# Nanobody variants against a Pasteurella caecimuris surface-adhesin protein E-like domain

The target was the surface-adhesin protein E-like domain-containing protein of Pasteurella caecimuris.

Target sequence: MKKILFLLVISLSFSTYAALPNKYVKLGESENFIYYGNTEDGYGNGEAWIAFNNKSGRSSKIERWSASCGRNTISSNNYILYEKKDLTGKVLESSSYKRSGLSMGKTVFPDTVGEDVYNFICYGIY

Starting nanobody, numbered sequentially along the chain: QVQLQESGGGLVQPGGSLRLSCAASGTIVSDTAMGWYRQAPGKERELVASINRVGLIHYAESVEGRFTISRDNVKNTLYLQMNSLKPEDTAMYYCRDFGSGSWGQGTQVTVSS

Predicted starting complex, target first:
């Protein structure tokens, strides 16, 4: 019988399939991250999950973003940091805001992550 | 590098129509989110209309029902059809590619009786 234990060498290519689910669409890039919006979140609901892949290829995070549509403000809260890209690997850190702050968010400025996320949440731009 | 060139602006009477064009290079208009902004003197730039990669369209409340955004893949051009124009539509109109963040130089629309 063939000793096909070495078909498992090709299993290393399985890591190339470790990608964000199709519901995540690229919104943009910053110096250190590529970020994606979850299209299953409803437009006009004011909130969305935003995934970030570190450009190093070694970590990822997901954040809950909130926009005041019409007031031009954005904020983020609650996050989970993952060991590997595409929200995979062990959870390294998480934050849940136990107290809702009255921080109503920051003004959206042009050419920022916040602008891209605001446009995604409020206008469905992607 | 993305380049955007607007055209089609001009002087028109209230109730008239204009069609703005935005010819694009360095990007494909159907593969990116595109939009039209306007800025009137003394006012902040505002989003007028947008169309995303899957054809989802958004209009500002002030123009909904009067303006139509569309795109032509053959000509690689974004359009804004503006009907029932009002004096308050007077502004510099800018095309934007959201994928690259690039802007055109703008085209002036003036609605005057």
């Amino acid at each position: 019988m063939k000793k096909i234990l070495f078909l498992l060498v090709i299993s290393l290519s399985f890591s190339t399939y470790a990608a964000l689910p199709n519901k995540y669409v690229k919104l943009g890039e910053s110096e250190n991250f590529i970020y994606y919006g979850n299209t299953e979140d409803g437009y006009g609901n004011g909130e969305a999950w935003i995934a970030f892949n570190n450009k190093s290829g070694r970590s990822s995070k997901i954040e809950r973003w909130s926009a005041s549509c019409g007031r031009n403000t954005i904020s983020s809260n609650n996050y989970i940091l993952y060991e590997k890209k595409d929200l995979t690997g062990k959870v390294l850190e998480s934050s849940s805001y136990k107290r809702s702050g009255l921080s109503m968010g920051k003004t959206v400025f042009p050419d920022t992550v916040g602008e891209d996320v605001y446009n995604f949440i409020c206008y469905g731009i992607y | 590098q993305v380049q955007l060139q607007e055209s089609g602006g001009g002087l028109v009477q209230p109730g008239g129509s204009l069609r703005l064009s935005c010819a694009a290079s360095g990007t494909i208009v159907s593969d990116t989110a595109m939009g039209w902004y306007r800025q009137a003197p003394g006012k902040e730039r505002e989003l007028v209309a947008s169309i995303n990669r899957v054809g989802l369209i958004h209009y500002a409340e002030s123009v909904e029902g009067r303006f139509t955004i569309s795109r032509d893949n053959v000509k690689n051009t974004l359009y804004l059809q503006m009907n029932s124009l009002k004096p308050e539509d007077t502004a510099m109109y800018y095309c934007r590619d959201f994928g690259s963040g690039s802007w055109g130089q703008g085209t002036q629309v003036t609605v005057s009786s």

All structures and outcomes here come from computational predictions of the interface, and none was measured.

## The nanobody loops at the target's C-terminal end

The first variant was A33G/F98W/G101D. In the nanobody, A33 of CDR1 lay against target Y126, while in CDR3, F98 rested on target I125 and G101 grazed target D111. Predicted binding was greatly reduced. The variant could not be placed reliably on the target. Aspartate near the acidic D111 may have been repelled, but the three effects could not be separated, and the starting design remained the best so far.

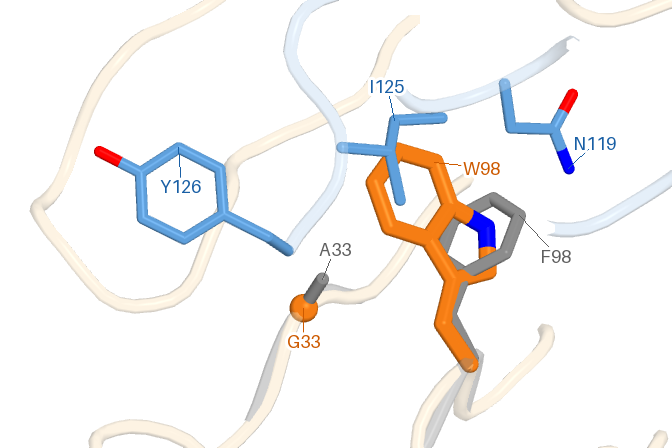
F98W and A33G, overlaid on the earlier pose near target N119, I125 and Y126, with old side chains gray, new ones orange and target residues blue. The close-ups each come from a single predicted structure, whose polar contacts are dashed; a bond that most other predictions lack is treated as absent in the text.

V54G removed a CDR2 side chain that leaned on target Y126. The modelled interaction got much weaker, with no dependable binding position. Valine probably supplied a nonpolar surface fitted to the tyrosine, and glycine may also have loosened the loop.

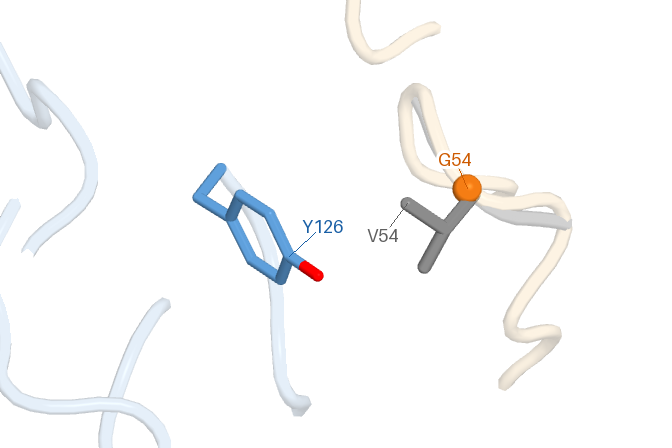
V54G beside target Y126.

In A33W/S50L/R53D, A33 had touched target Y126 and S50 of CDR2 had touched target I125. R53, also in CDR2, had lain against Y126 and shared a backbone-to-backbone hydrogen bond with it. The combination was predicted to be very harmful, leaving the binding geometry uncertain. Aspartate keeps the backbone groups for that bond, so crowding at 33 and 50 or loss of the long arginine side chain seemed likelier causes.

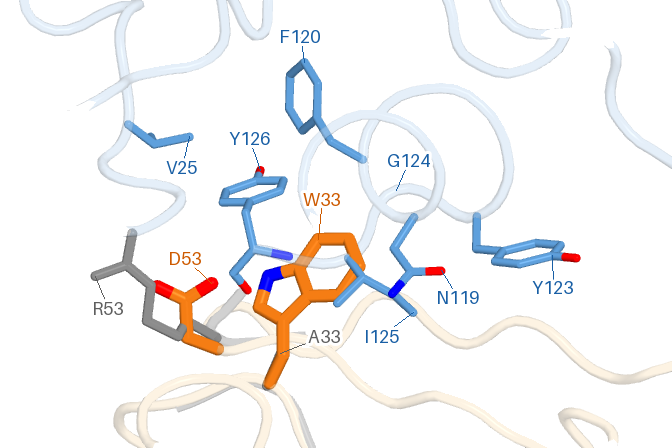
A33W and R53D, overlaid on the earlier pose near target Y123, G124, I125 and Y126.

N52K/V54Y/R96K came next. N52 of CDR2 had hydrogen-bonded to the backbone of target G124 and, like V54, contacted target Y126. R96 of CDR3 had formed salt bridges with target D111 and E115. These replacements were predicted to impair binding severely, and no credible complex emerged. Lysine preserves arginine's charge but not its flat hydrogen-bonding group, though the larger residues at 52 and 54 could equally have been responsible.

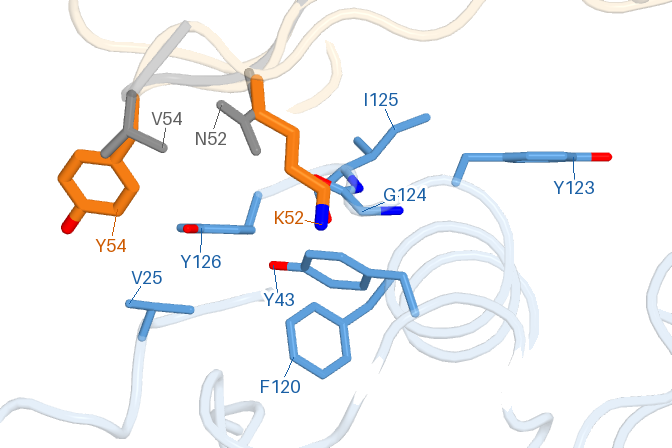
N52K and V54Y, overlaid on the earlier pose near target Y43, G124 and Y126.

N52S/R53W/L56D lay wholly in CDR2, where N52 bonded to target G124, N52 and R53 met target Y126, and L56 rested against target Y43 and G124. Predicted binding fell sharply, and the nanobody's placement became unreliable. Serine may have been too short for the hydrogen bond, and aspartate would be costly to bury against an aromatic ring. Neither was tested alone.

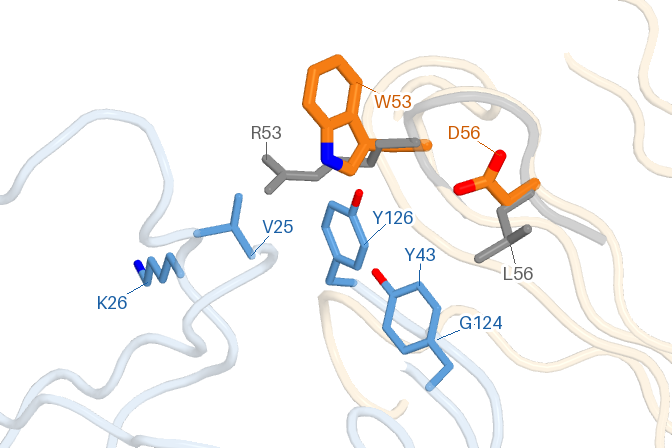
R53W and L56D, overlaid on the earlier pose near target Y43, G124 and Y126.

## The acidic patch and the neighboring CDR2 site

R96Y replaced the arginine that paired with target D111 and E115. On its own, it made the modelled interaction far weaker and left no trustworthy arrangement. Neutral tyrosine cannot form salt bridges, which suggested that arginine's charge and shape helped anchor CDR3 on this acidic patch.

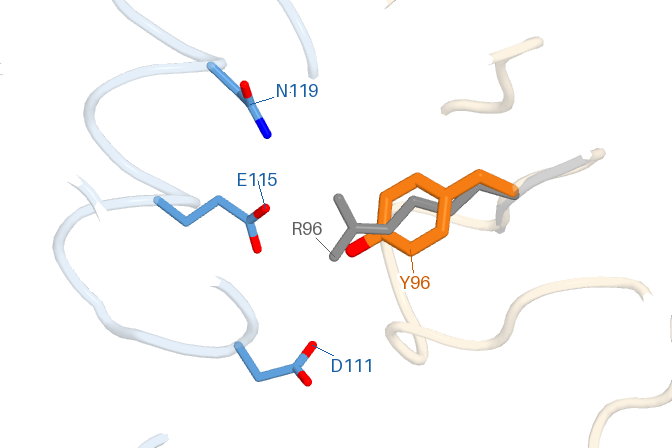
R96Y, overlaid on the earlier pose near target D111, E115 and N119.

V54A/L56N/G101F altered the nanobody's contacts with target Y126 (V54), Y43 and G124 (L56), and, marginally, D111 (G101). The set was predicted to be strongly harmful, and its contacts could not be assigned with confidence. Alanine and asparagine both offer less nonpolar surface, while phenylalanine brings no complementary charge to an acidic region. Any of these could have contributed.

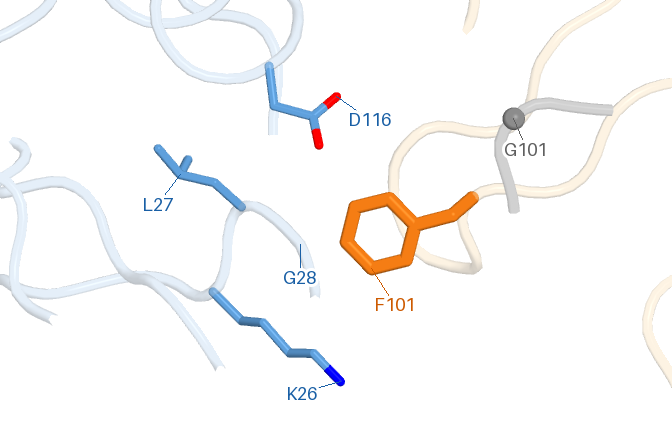
G101F near target K26, L27, G28 and D116.

N52F exchanged the small amide that bonded to the backbone of target G124 and touched Y126 for an aromatic ring. Predicted binding was drastically reduced, with no well-defined complex. Phenylalanine cannot make that side-chain hydrogen bond and needs more room. With the lysine and serine variants, this suggested that both asparagine's length and its polarity mattered.

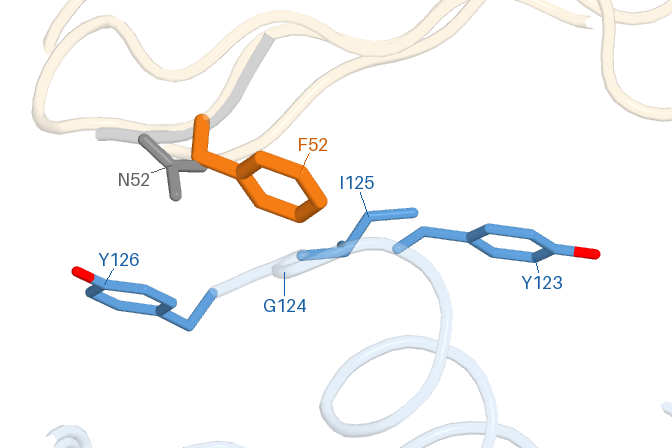
N52F, overlaid on the earlier pose near target Y123, G124, I125 and Y126.

In S50K/H58K/R96F, S50 had contacted target I125, H58 of CDR2 had rested on target Y123, and R96 had paired with D111 and E115. The modelled interaction weakened greatly, and the binding position was unresolved. Losing the arginine might have been enough, as with R96Y, so little could be concluded about either lysine.

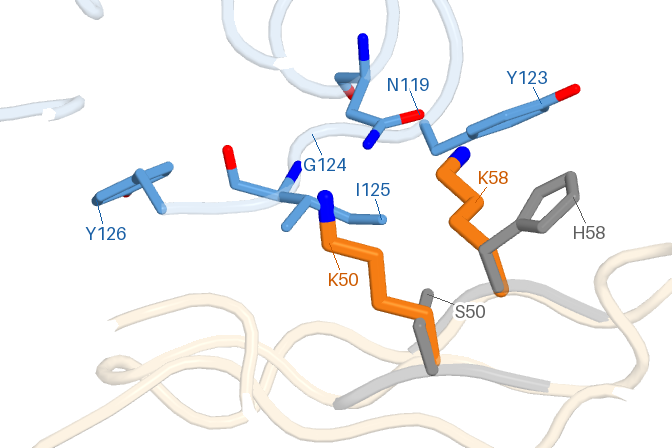
S50K and H58K, overlaid on the earlier pose near target Y123, G124 and I125.

N52Y/R53W/R96N changed the hydrogen-bond partners of target G124 (N52) and Y126 (R53), along with the salt-bridging R96. It was predicted to impair binding heavily, yielding no convincing placement. An aromatic residue at 52 and a neutral one at 96 had each been damaging alone, so the tryptophan's share was unknown.

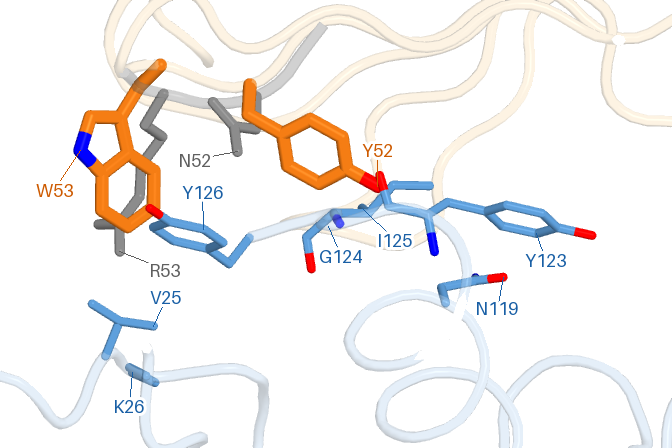
N52Y and R53W, overlaid on the earlier pose near target G124, I125 and Y126.

## The target's Y43 and Y123, and the CDR3 edge

L56Y, again made in the starting design, replaced the leucine lying against target Y43 and G124. Predicted binding was improved, and this became the best design so far. Y56 kept the same partners, so the contacts alone did not explain the gain. Plausibly, its broad ring covered the target tyrosine and the exposed glycine backbone better than leucine did.

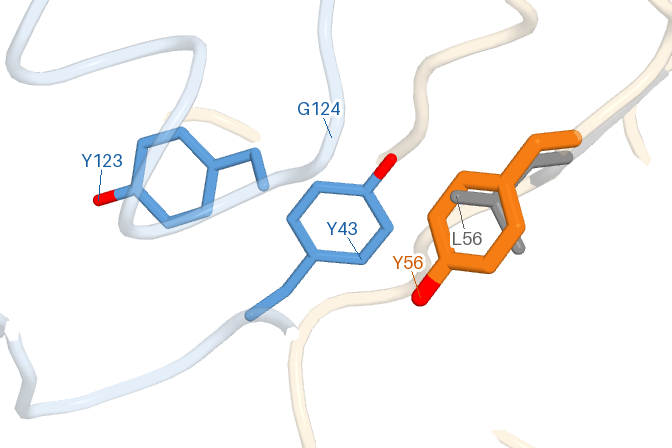
L56Y beside target Y43, Y123 and G124.

I28T/H58Y/G101R was added to the L56Y design. In that design, neither I28 of CDR1 nor G101 had a consistent target contact, while H58 lay on target Y123. The modelled interaction got stronger, and all three replacements were carried forward in the best design so far. T28 still made no lasting contact, and Y58 stayed on Y123. R101 now lay against target D111, hydrogen-bonded to the backbone of D111 and T112, and formed a salt bridge with D116. A long, positive side chain suits this acidic surface and was the likeliest contributor, although no variant isolated it.

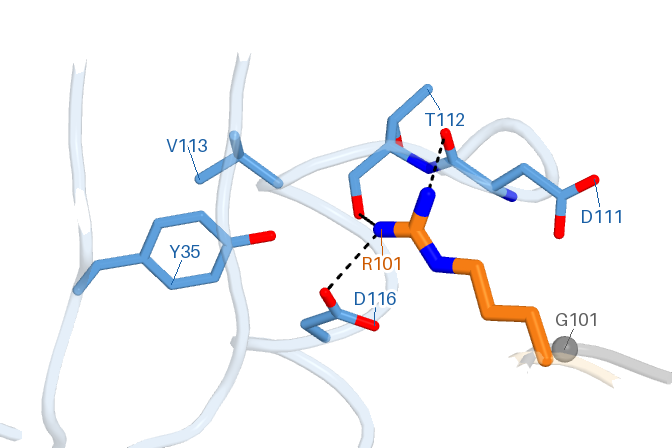
G101R among target Y35, D111, T112, V113 and D116.

## Around the target's I125

A33K/S50E/Y56Q was made in the design carrying I28T/L56Y/H58Y/G101R. A33 had touched target Y126, S50 target I125, and Y56 target Y43 and G124. Relative to that design, predicted binding dropped steeply, and the complex was poorly determined. Larger, charged side chains at close nonpolar contacts may have been to blame, as may the loss of the ring at 56.

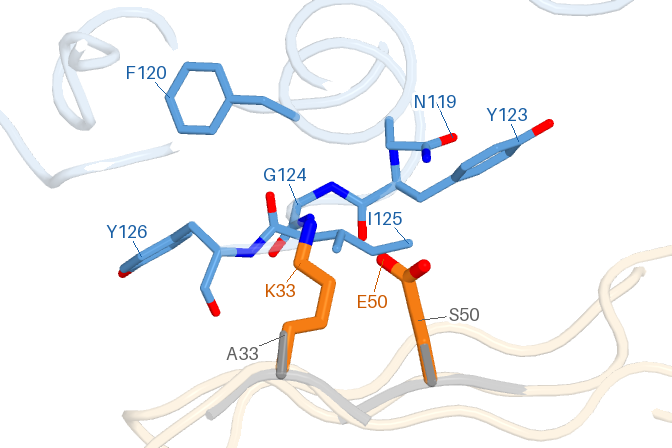
A33K and S50E, overlaid on the earlier pose near target Y123, I125 and Y126.

S50Y put a tyrosine in place of the serine touching target I125. This single replacement was predicted to be highly harmful, with no reliable fit to the target. Although a ring can pack well against isoleucine, there was probably too little space here.

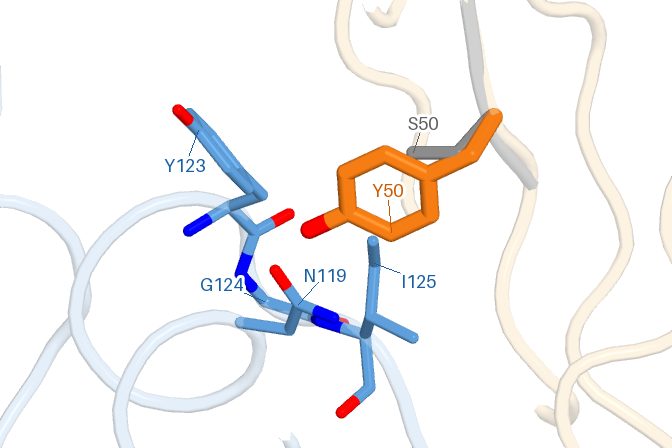
S50Y, overlaid on the earlier pose near target N119, Y123, G124 and I125.

S50R placed a long, charged side chain at the same contact between serine and target I125. The modelled interaction became much weaker, and its geometry uncertain. Similar results from such different residues as tyrosine and arginine pointed to size as the shared problem.

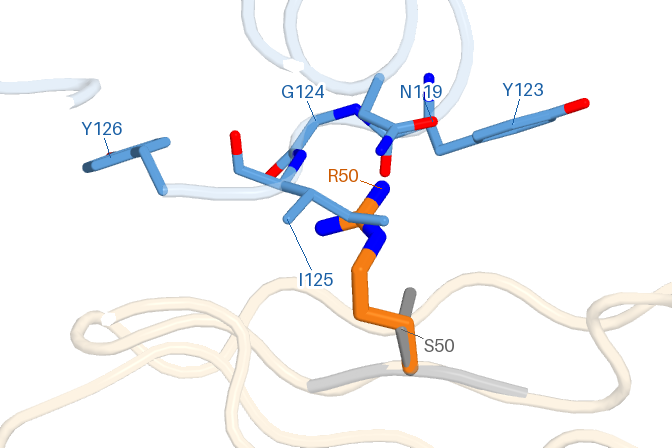
S50R, overlaid on the earlier pose near target Y123, G124 and I125.

S50T/Y56I/F98V introduced beta-branched residues where S50 and F98 had met target I125 and Y56 had met target Y43 and G124. Predicted binding was far below that of the best design so far, and no clear binding position remained. Even threonine's extra methyl group may have crowded position 50, but the simultaneous loss of both aromatic rings could also explain the result.

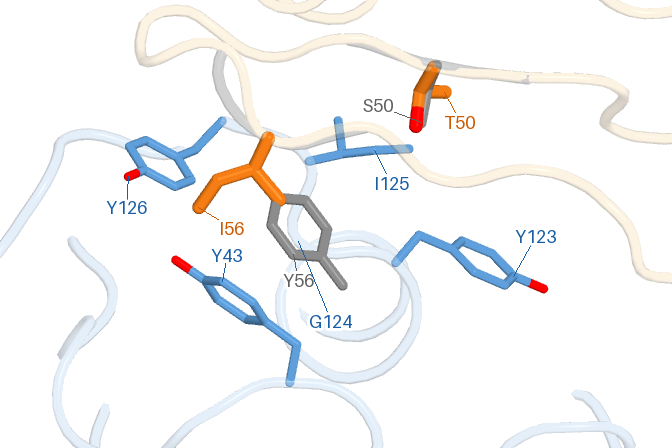
Y56I and S50T, overlaid on the earlier pose near target Y43, Y123, G124 and I125.

## What the predictions favor for this target

The best design overall carried I28T/L56Y/H58Y/G101R. Its predicted binding was greatly improved over the start, with moderate confidence in the modelled interface.

Final nanobody sequence: QVQLQESGGGLVQPGGSLRLSCAASGTTVSDTAMGWYRQAPGKERELVASINRVGYIYYAESVEGRFTISRDNVKNTLYLQMNSLKPEDTAMYYCRDFGSRSWGQGTQVTVSS

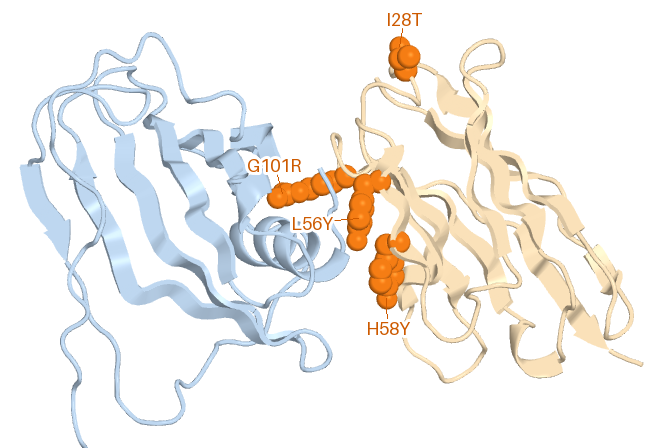
The whole final complex, with the target pale blue, the nanobody pale orange and side chains that differ from the start as orange spheres.

The predictions favored a close fit around the target's C-terminal stretch, Y123 to Y126. In the nanobody, that meant small A33 against Y126, small S50 and aromatic F98 against I125, and framework L47 with Y58 on Y123. N52 and the backbone of R53 supplied hydrogen bonds to target G124 and Y126, and tyrosine was preferred over leucine at 56, facing target Y43 and G124. V54 also appeared worth keeping, although it was no longer among the final design's contacts.

At the target's acidic patch, the predictions favored arginines in CDR3. In the final model, R96 paired with D111, though no longer with E115, and R101 reached D116 and the backbone of D111 and T112.

The clearest changes to avoid, each predicted to be very harmful alone, were bulk at nanobody position 50, phenylalanine at 52, glycine at 54 and neutral tyrosine at 96. Preferences at 33, 53, 58, 98 and 101 were less certain, because those positions were only changed in combination.